# Nanobody variants against a Bacteroidales phosphopantetheine attachment site

Target, the phosphopantetheine attachment site from Bacteroidales (possibly a single domain): MEELKKKLEDILDVETVNDEDVLEEFDYWDSLAILSIISMASESYKKTFKAADIRECKTIGDLCKLILN

Starting nanobody (numbered sequentially, as is the target): QVQLVESGGGSVQAGGSLRLSCAASGYTDSIKPMGWFRQAPGKEREGVAALLRANGITYYADSVKGRFTVSLDNAKNTVYLQMNSLKPEDTALYYCAAFTAYPGSEDETVYRRYWGQGTQVTVSA

Computed backbone of the complex, before any changes:
Amino acid sequence: MEELKKKLEDILDVETVNDEDVLEEFDYWDSLAILSIISMASESYKKTFKAADIRECKTIGDLCKLILN
Amino acid sequence: QVQLVESGGGSVQAGGSLRLSCAASGYTDSIKPMGWFRQAPGKEREGVAALLRANGITYYADSVKGRFTVSLDNAKNTVYLQMNSLKPEDTALYYCAAFTAYPGSEDETVYRRYWGQGTQVTVSA
Repeated sequence: MEELKKKLEDILDVETVNDEDVLEEFDYWDSLAILSIISMASESYKKTFKAADIRECKTIGDLCKLILN
Repeated sequence: QVQLVESGGGSVQAGGSLRLSCAASGYTDSIKPMGWFRQAPGKEREGVAALLRANGITYYADSVKGRFTVSLDNAKNTVYLQMNSLKPEDTALYYCAAFTAYPGSEDETVYRRYWGQGTQVTVSA
């Protein structure tokens, strides 16, 4: 969990993320961030996602649950 | 470092086509996704299309699906945006962007985002 949040902080260019944070409210929540998350999930968590899977998440908590499940 | 250079912008009439190119140079092996963004006057920047290099997964904004196609030439480190059936609302400054993943200290990966200078697309009614 904490390792994943550190990667997300780096990708979204923020110092901290919390489970309740709304993804679309981050300045850098865009297609590159989504594709970077897909790449990171494949490399670091061995999970394969489509862009639609990531876009269905609303909060950081949703995203973390998806990747770690 | 990574540099991105866009080309192919211009003026066309509605219904026309343009093809944008974005050539990447520098530490290009670290680039993971590449993509296109646009910003019209008075509006927020929006993602248009993007492509993940490793497996070809693509993203398109709903407003351009079926009309725009993103593609990649890995040998040239160049991403393209084929824009068909252009509409006046497609008028914007189009930016190329790339996201890199560098190995950091220990097992840390460092992610960075790079932008090009932009190329203007103008679509007349």

All structures and effects described here were computed rather than measured.

## 1. G35->R + I57->V

The G35->R + I57->V variant was predicted to bind less well than the starting design, the current lead. Binder G35 (CDR1) had grazed target L32, and I57 (CDR2) had grazed target L35. The variant could not be placed reliably, perhaps because arginine needed more room than glycine left.

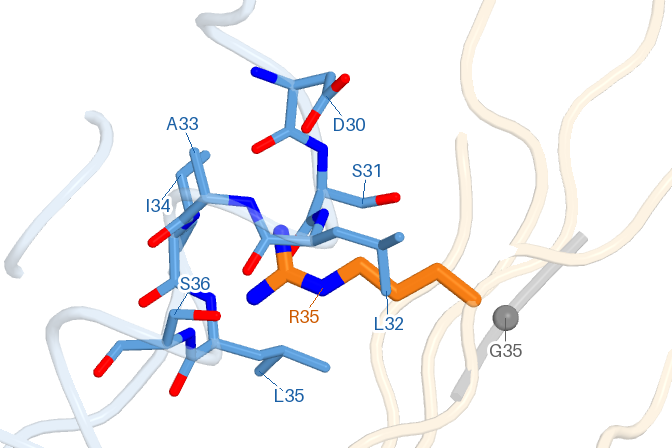
G35->R overlaid on the earlier pose near target S31, L32 and L35, with the old side chain gray, the new one orange and target residues blue. Each close-up shows one of several predicted models, with close polar atoms joined by dashes; the text follows the consensus of the predictions, so the two can differ.

## 2. K32->L + R113->K

Mutating K32->L + R113->K had no net effect on modelled binding. Binder position 32 (CDR1) traded a salt bridge with target E43 for a faint contact with S39. In CDR3, K113 lost arginine's hydrogen bond to the target Y28 backbone but still lay against Y28 and L32 and paired with D30. Both lost bonds appeared dispensable here.

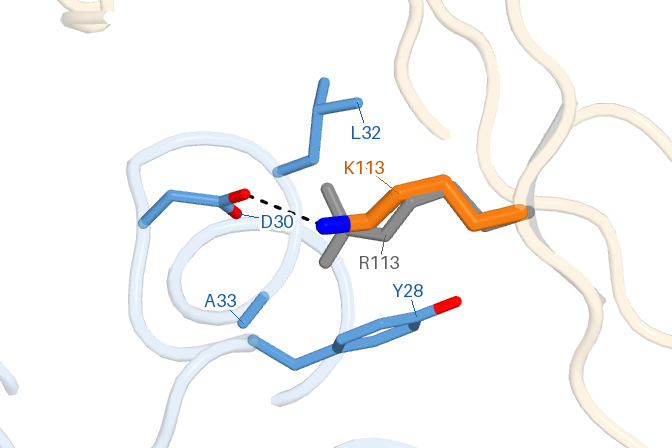
R113->K beside target Y28, D30 and L32.

## 3. L52->P + R113->M

The binder bearing L52->P + R113->M underperformed the current lead in prediction, and its pose was uncertain. Binder L52 (CDR2) had rested against target S39. Proline may have distorted that loop, while uncharged methionine could not replace R113's salt bridge to target D30.

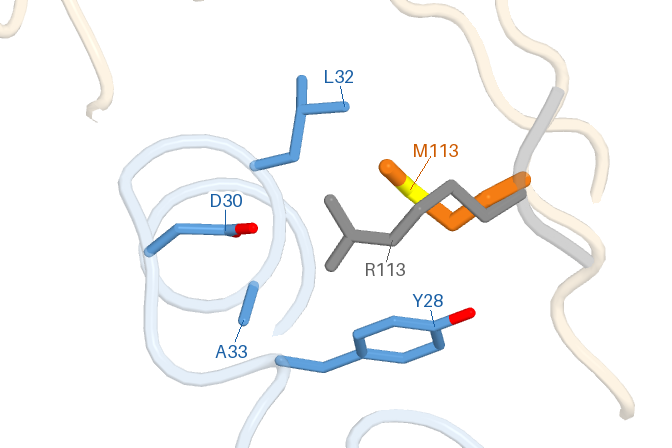
R113->M overlaid on the earlier pose near target Y28, D30 and L32.

## 4. G35->L + A97->T

Following G35->L + A97->T, the complex showed impaired predicted binding. Binder G35 and A97 (CDR3) had both lightly touched target L32. No dependable pose emerged, but enlarging both residues may have crowded the space that leucine occupied.

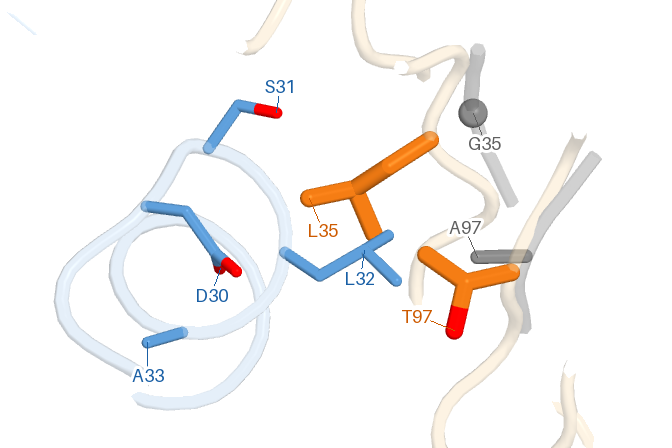
G35->L + A97->T overlaid on the earlier pose near target D30, S31, L32 and A33.

## 5. D107->G

The modelled interface after D107->G was plausibly as stable as before. Neither aspartate nor glycine at this CDR3 position made a lasting target contact, and the starting design remained the current lead.

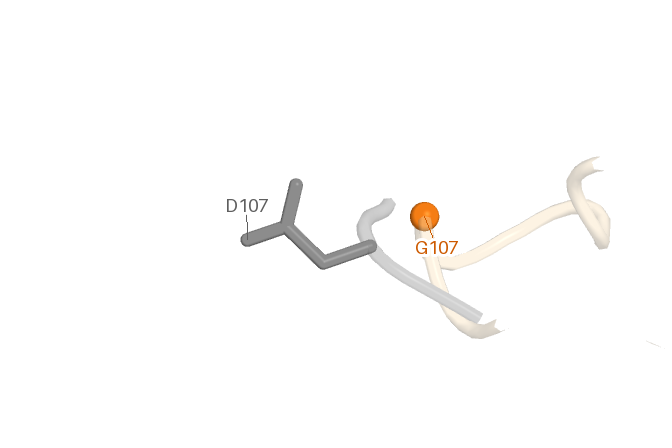
D107->G, with no target residue near enough to draw.

## 6. G35->F + Y59->E

The G35->F + Y59->E variant was expected to be less able to bind, and its placement was unresolved. Binder Y59 (CDR2) had lain against target S31 and R55. Glutamate offered a charge complementary to R55 but removed the ring's broad surface, and phenylalanine at 35 may again have crowded target L32.

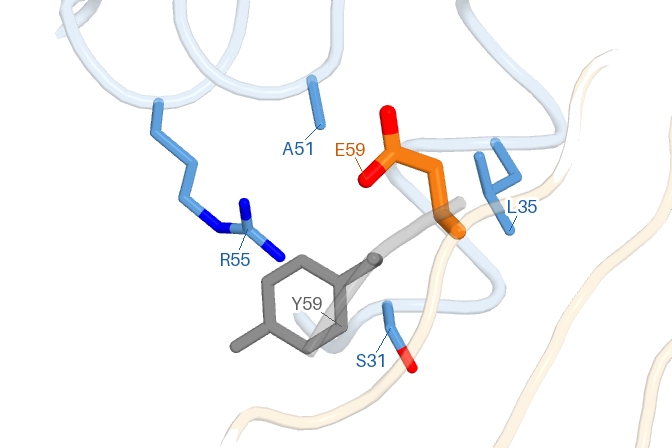
Y59->E near target S31, L35 and R55.

## 7. A50->P + Y111->T

Introducing A50->P + Y111->T impaired computed binding and left the pose in doubt. Binder A50 (CDR2) had skimmed target S31, L32 and L35. Y111 (CDR3) had covered target D10, I11 and M40, with a backbone hydrogen bond to D10. Threonine was probably too short for that helical surface, although proline could also have disturbed the binder's backbone.

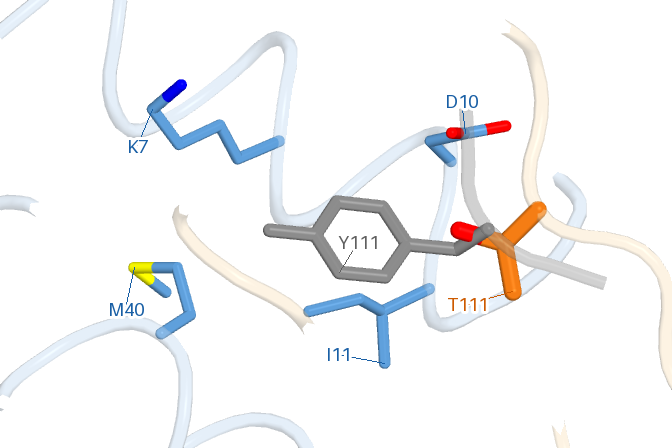
Y111->T overlaid on the earlier pose near target K7, D10, I11 and M40.

## 8. K32->N + I57->L

The binder bearing K32->N + I57->L was predicted to perform like the current lead and was not retained. Binder N32 hydrogen-bonded to target S39 in place of the E43 salt bridge, while L57 met target L35 more fully than isoleucine had. The gains and the loss may have balanced.

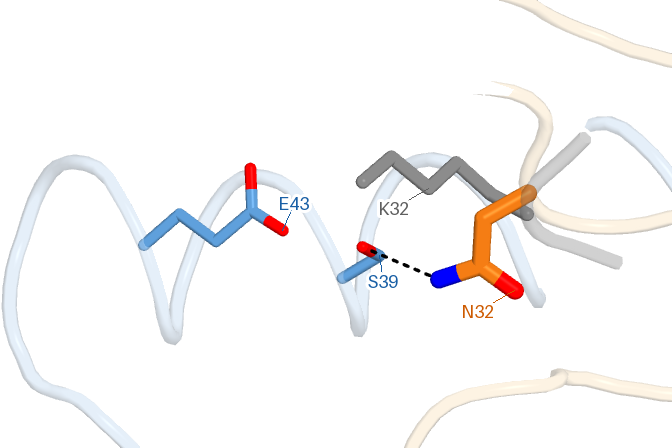
K32->N beside target S39 and E43.

## 9. Y59->G + R113->T

Following Y59->G + R113->T, predicted binding declined and no reliable arrangement was found. Glycine removed the binder ring that had met target S31 and R55, and threonine lacked arginine's reach and charge for the target loop bearing Y28 and D30. Either loss could have been responsible.

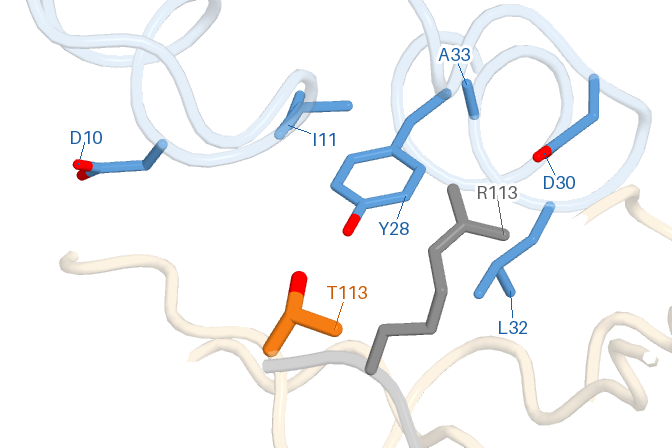
R113->T near target Y28, D30 and L32.

## 10. P33->V + V110->R

The predicted interface after P33->V + V110->R was plausibly more stable, and this variant became the current lead. Binder V33 (CDR1) kept proline's hydrophobic contacts with target L32 and L35, though not the contact with S36. In CDR3, V110 had only brushed target D10, whereas R110 lay against it and formed a salt bridge. That pairing was an attractive explanation, but neither mutation was tested alone.

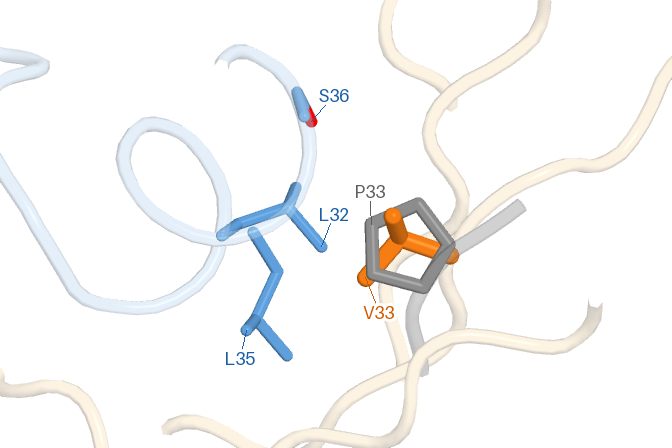
P33->V beside target L32, L35 and S36.

## 11. R113->D

The R113->D variant was predicted to be far less able to bind, with no trustworthy pose. Binder R113 had contacted target Y28 and L32 and paired with D30. Aspartate shortened the side chain and reversed its charge, probably replacing attraction to D30 with repulsion.

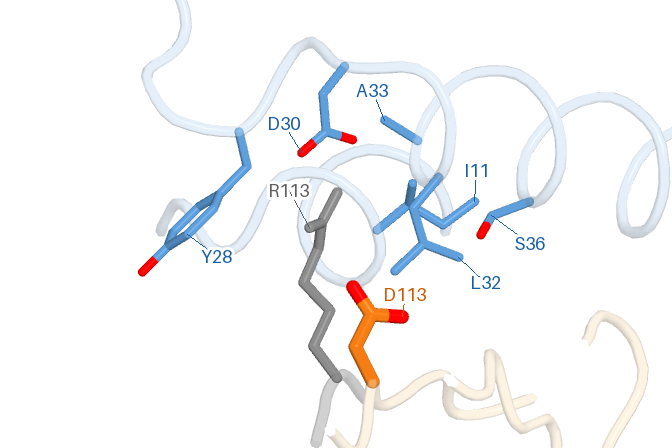
R113->D near target Y28, D30 and L32.

## 12. V33->W + R110->S

Mutating V33->W + R110->S weakened modelled binding and made the placement uncertain. Tryptophan may have been too bulky for binder V33's position against target L32 and L35, and serine could not preserve R110's salt bridge to target D10.

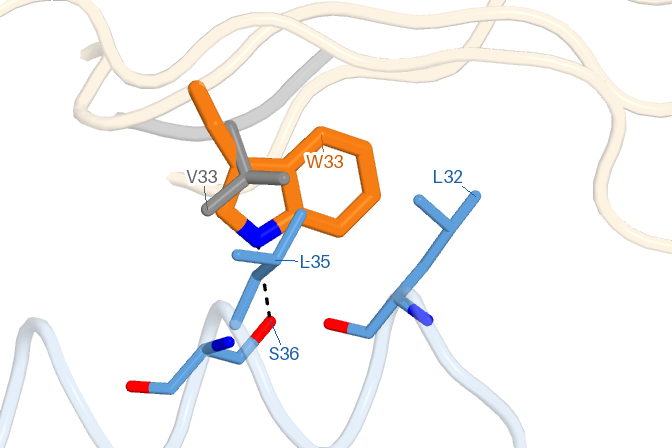
V33->W near target L32, L35 and S36.

## 13. L52->I

The binder bearing L52->I outperformed the current lead in prediction and replaced it. Leucine had contacted target S39, while isoleucine also reached L35 and I38, suggesting that its earlier branching better fitted this hydrophobic helix face. Elsewhere, binder K32 gained close contact with target E43, and Y59 lost a hydrogen bond it had been making to target R55.

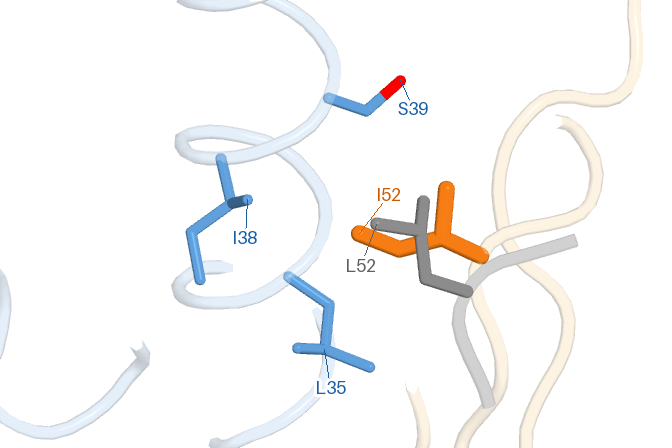
L52->I beside target L35, I38 and S39.

## 14. R113->K

Following R113->K, the complex showed poorer predicted binding. Binder K113 still touched target L32 but lost the Y28 contact and the D30 salt bridge. Lysine had kept both in variant 2, on a different background, so positive charge alone did not appear to secure them. Arginine's longer reach and flat guanidinium group may have done so more reliably.

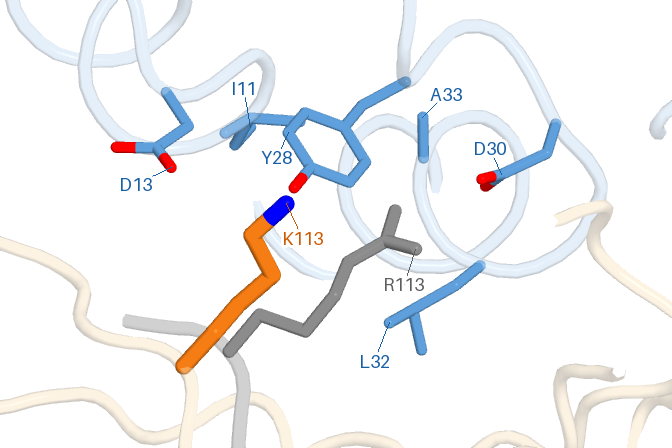
R113->K near target Y28, D30 and L32.

## 15. F99->I

The computed interface after F99->I was plausibly more stable, making this variant the current lead. Binder I99 (CDR3) retained phenylalanine's contacts with target L32 and S36 but gave up I11. Framework residue W115 gained a hydrogen bond to target Y28, so the smaller side chain may have let the binder settle more favorably.

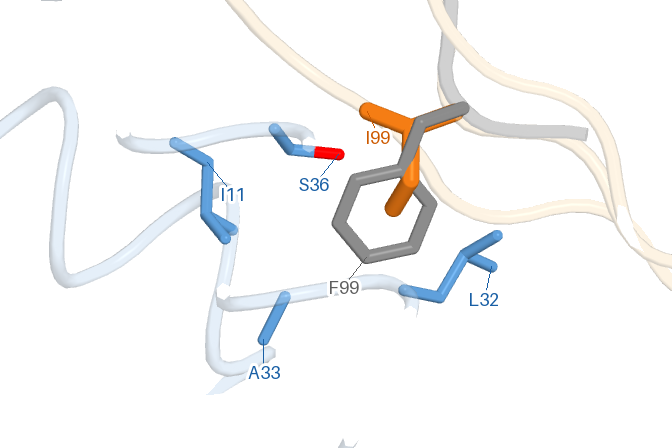
F99->I near target I11, L32 and S36.

## 16. D29->S + D107->G

The D29->S + D107->G variant was predicted to bind better and became the current lead. Neither binder position 29 (CDR1) nor 107 engaged the target consistently before or after, so contacts did not explain the gain. Removing negative charge may have eased repulsion from the acidic target. D107->G alone had been neutral on an earlier background, but D29->S was never isolated.

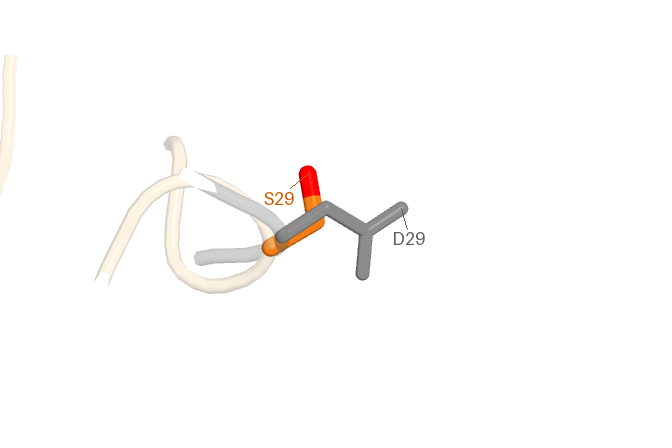
D29->S, with no target residue near enough to draw.

## 17. T109->Y

Introducing T109->Y impaired predicted binding. Binder T109 (CDR3) had marginal contacts with target K7 and D10, and tyrosine added only a similarly faint one with S44. The larger ring found no firm seat, though these contacts did not account for the decline.

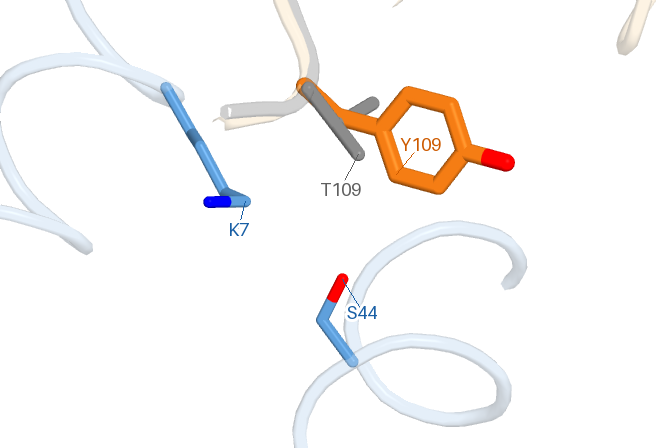
T109->Y near target K7 and S44.

## 18. Y111->L

The binder bearing Y111->L fell far below the current lead in prediction. Leucine kept the backbone hydrogen bond to target D10 and the contacts with D10 and I11, but lost those with K7 and M40. Tyrosine's long aromatic side chain was apparently needed to span this surface, consistent with the threonine result in variant 7.

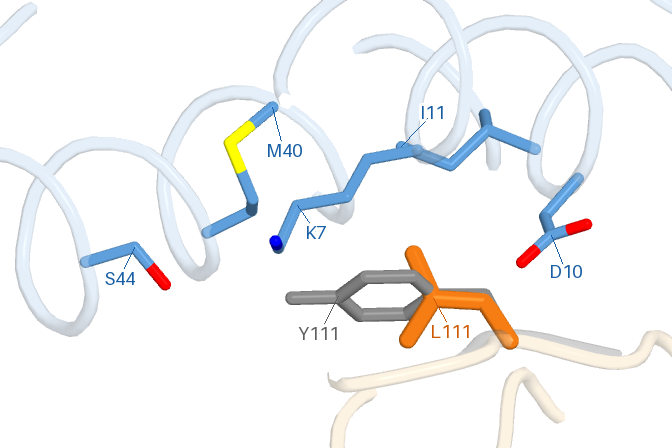
Y111->L near target K7, D10, I11 and M40.

## 19. R113->P

Following R113->P, modelled binding was severely impaired. Binder P113 touched target D13 instead of Y28, L32 and D30, and W115 lost its hydrogen bond to Y28. New contacts linked binder R45 with target Y28, binder Y59 with target A51, and binder T109 with target K7 through a backbone hydrogen bond. These suggested a shifted binder that could not compensate for the missing arginine.

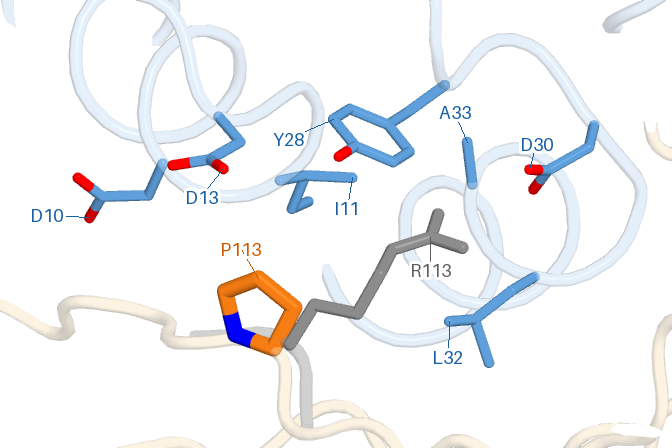
R113->P near target D13, Y28, D30 and L32.

## Final design and target preferences

The best design was variant 16, carrying D29->S + P33->V + L52->I + F99->I + D107->G + V110->R. It was predicted to bind far better than the starting nanobody, with a confidently modelled interface.

Final sequence: QVQLVESGGGSVQAGGSLRLSCAASGYTSSIKVMGWFRQAPGKEREGVAALIRANGITYYADSVKGRFTVSLDNAKNTVYLQMNSLKPEDTALYYCAAITAYPGSEGETRYRRYWGQGTQVTVSA

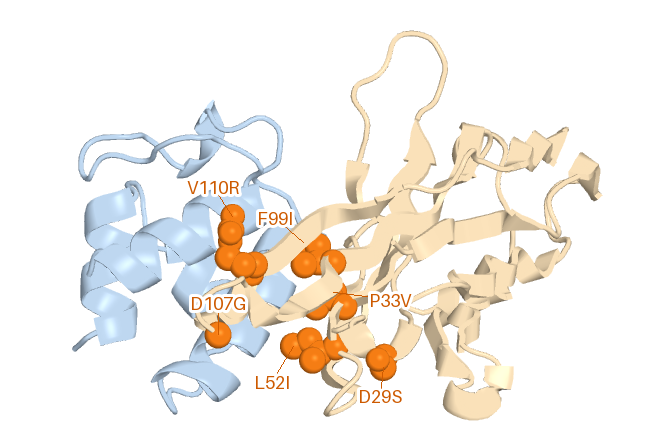
The final complex, with the target pale blue, the binder pale orange and side chains differing from the start as orange spheres.

The predictions favored compact hydrophobic side chains against the target helix running from L32 to S39. Binder V33 and I99 met L32 and S36, and I52 met L35, I38 and S39, supported by F37 against D30 and L32 and by Y59 against S31 and L35. They also favored tyrosine at binder 111, spanning target K7, D10, I11 and M40.

Around this center, acidic target residues were matched by basic binder residues. R113, paired with target D30 and lying against Y28 beside binder W115, was the clearest preference. R110 paired with target D10, while K32's salt bridge to target E43 appeared replaceable.

The predictions argued most strongly against shrinking Y111 or placing aspartate or proline at 113, and also against tyrosine at 109. Larger residues at 33 or 35, proline at 50 or 52, and loss of the Y59 ring appeared unfavorable too, although these were tested only alongside other mutations.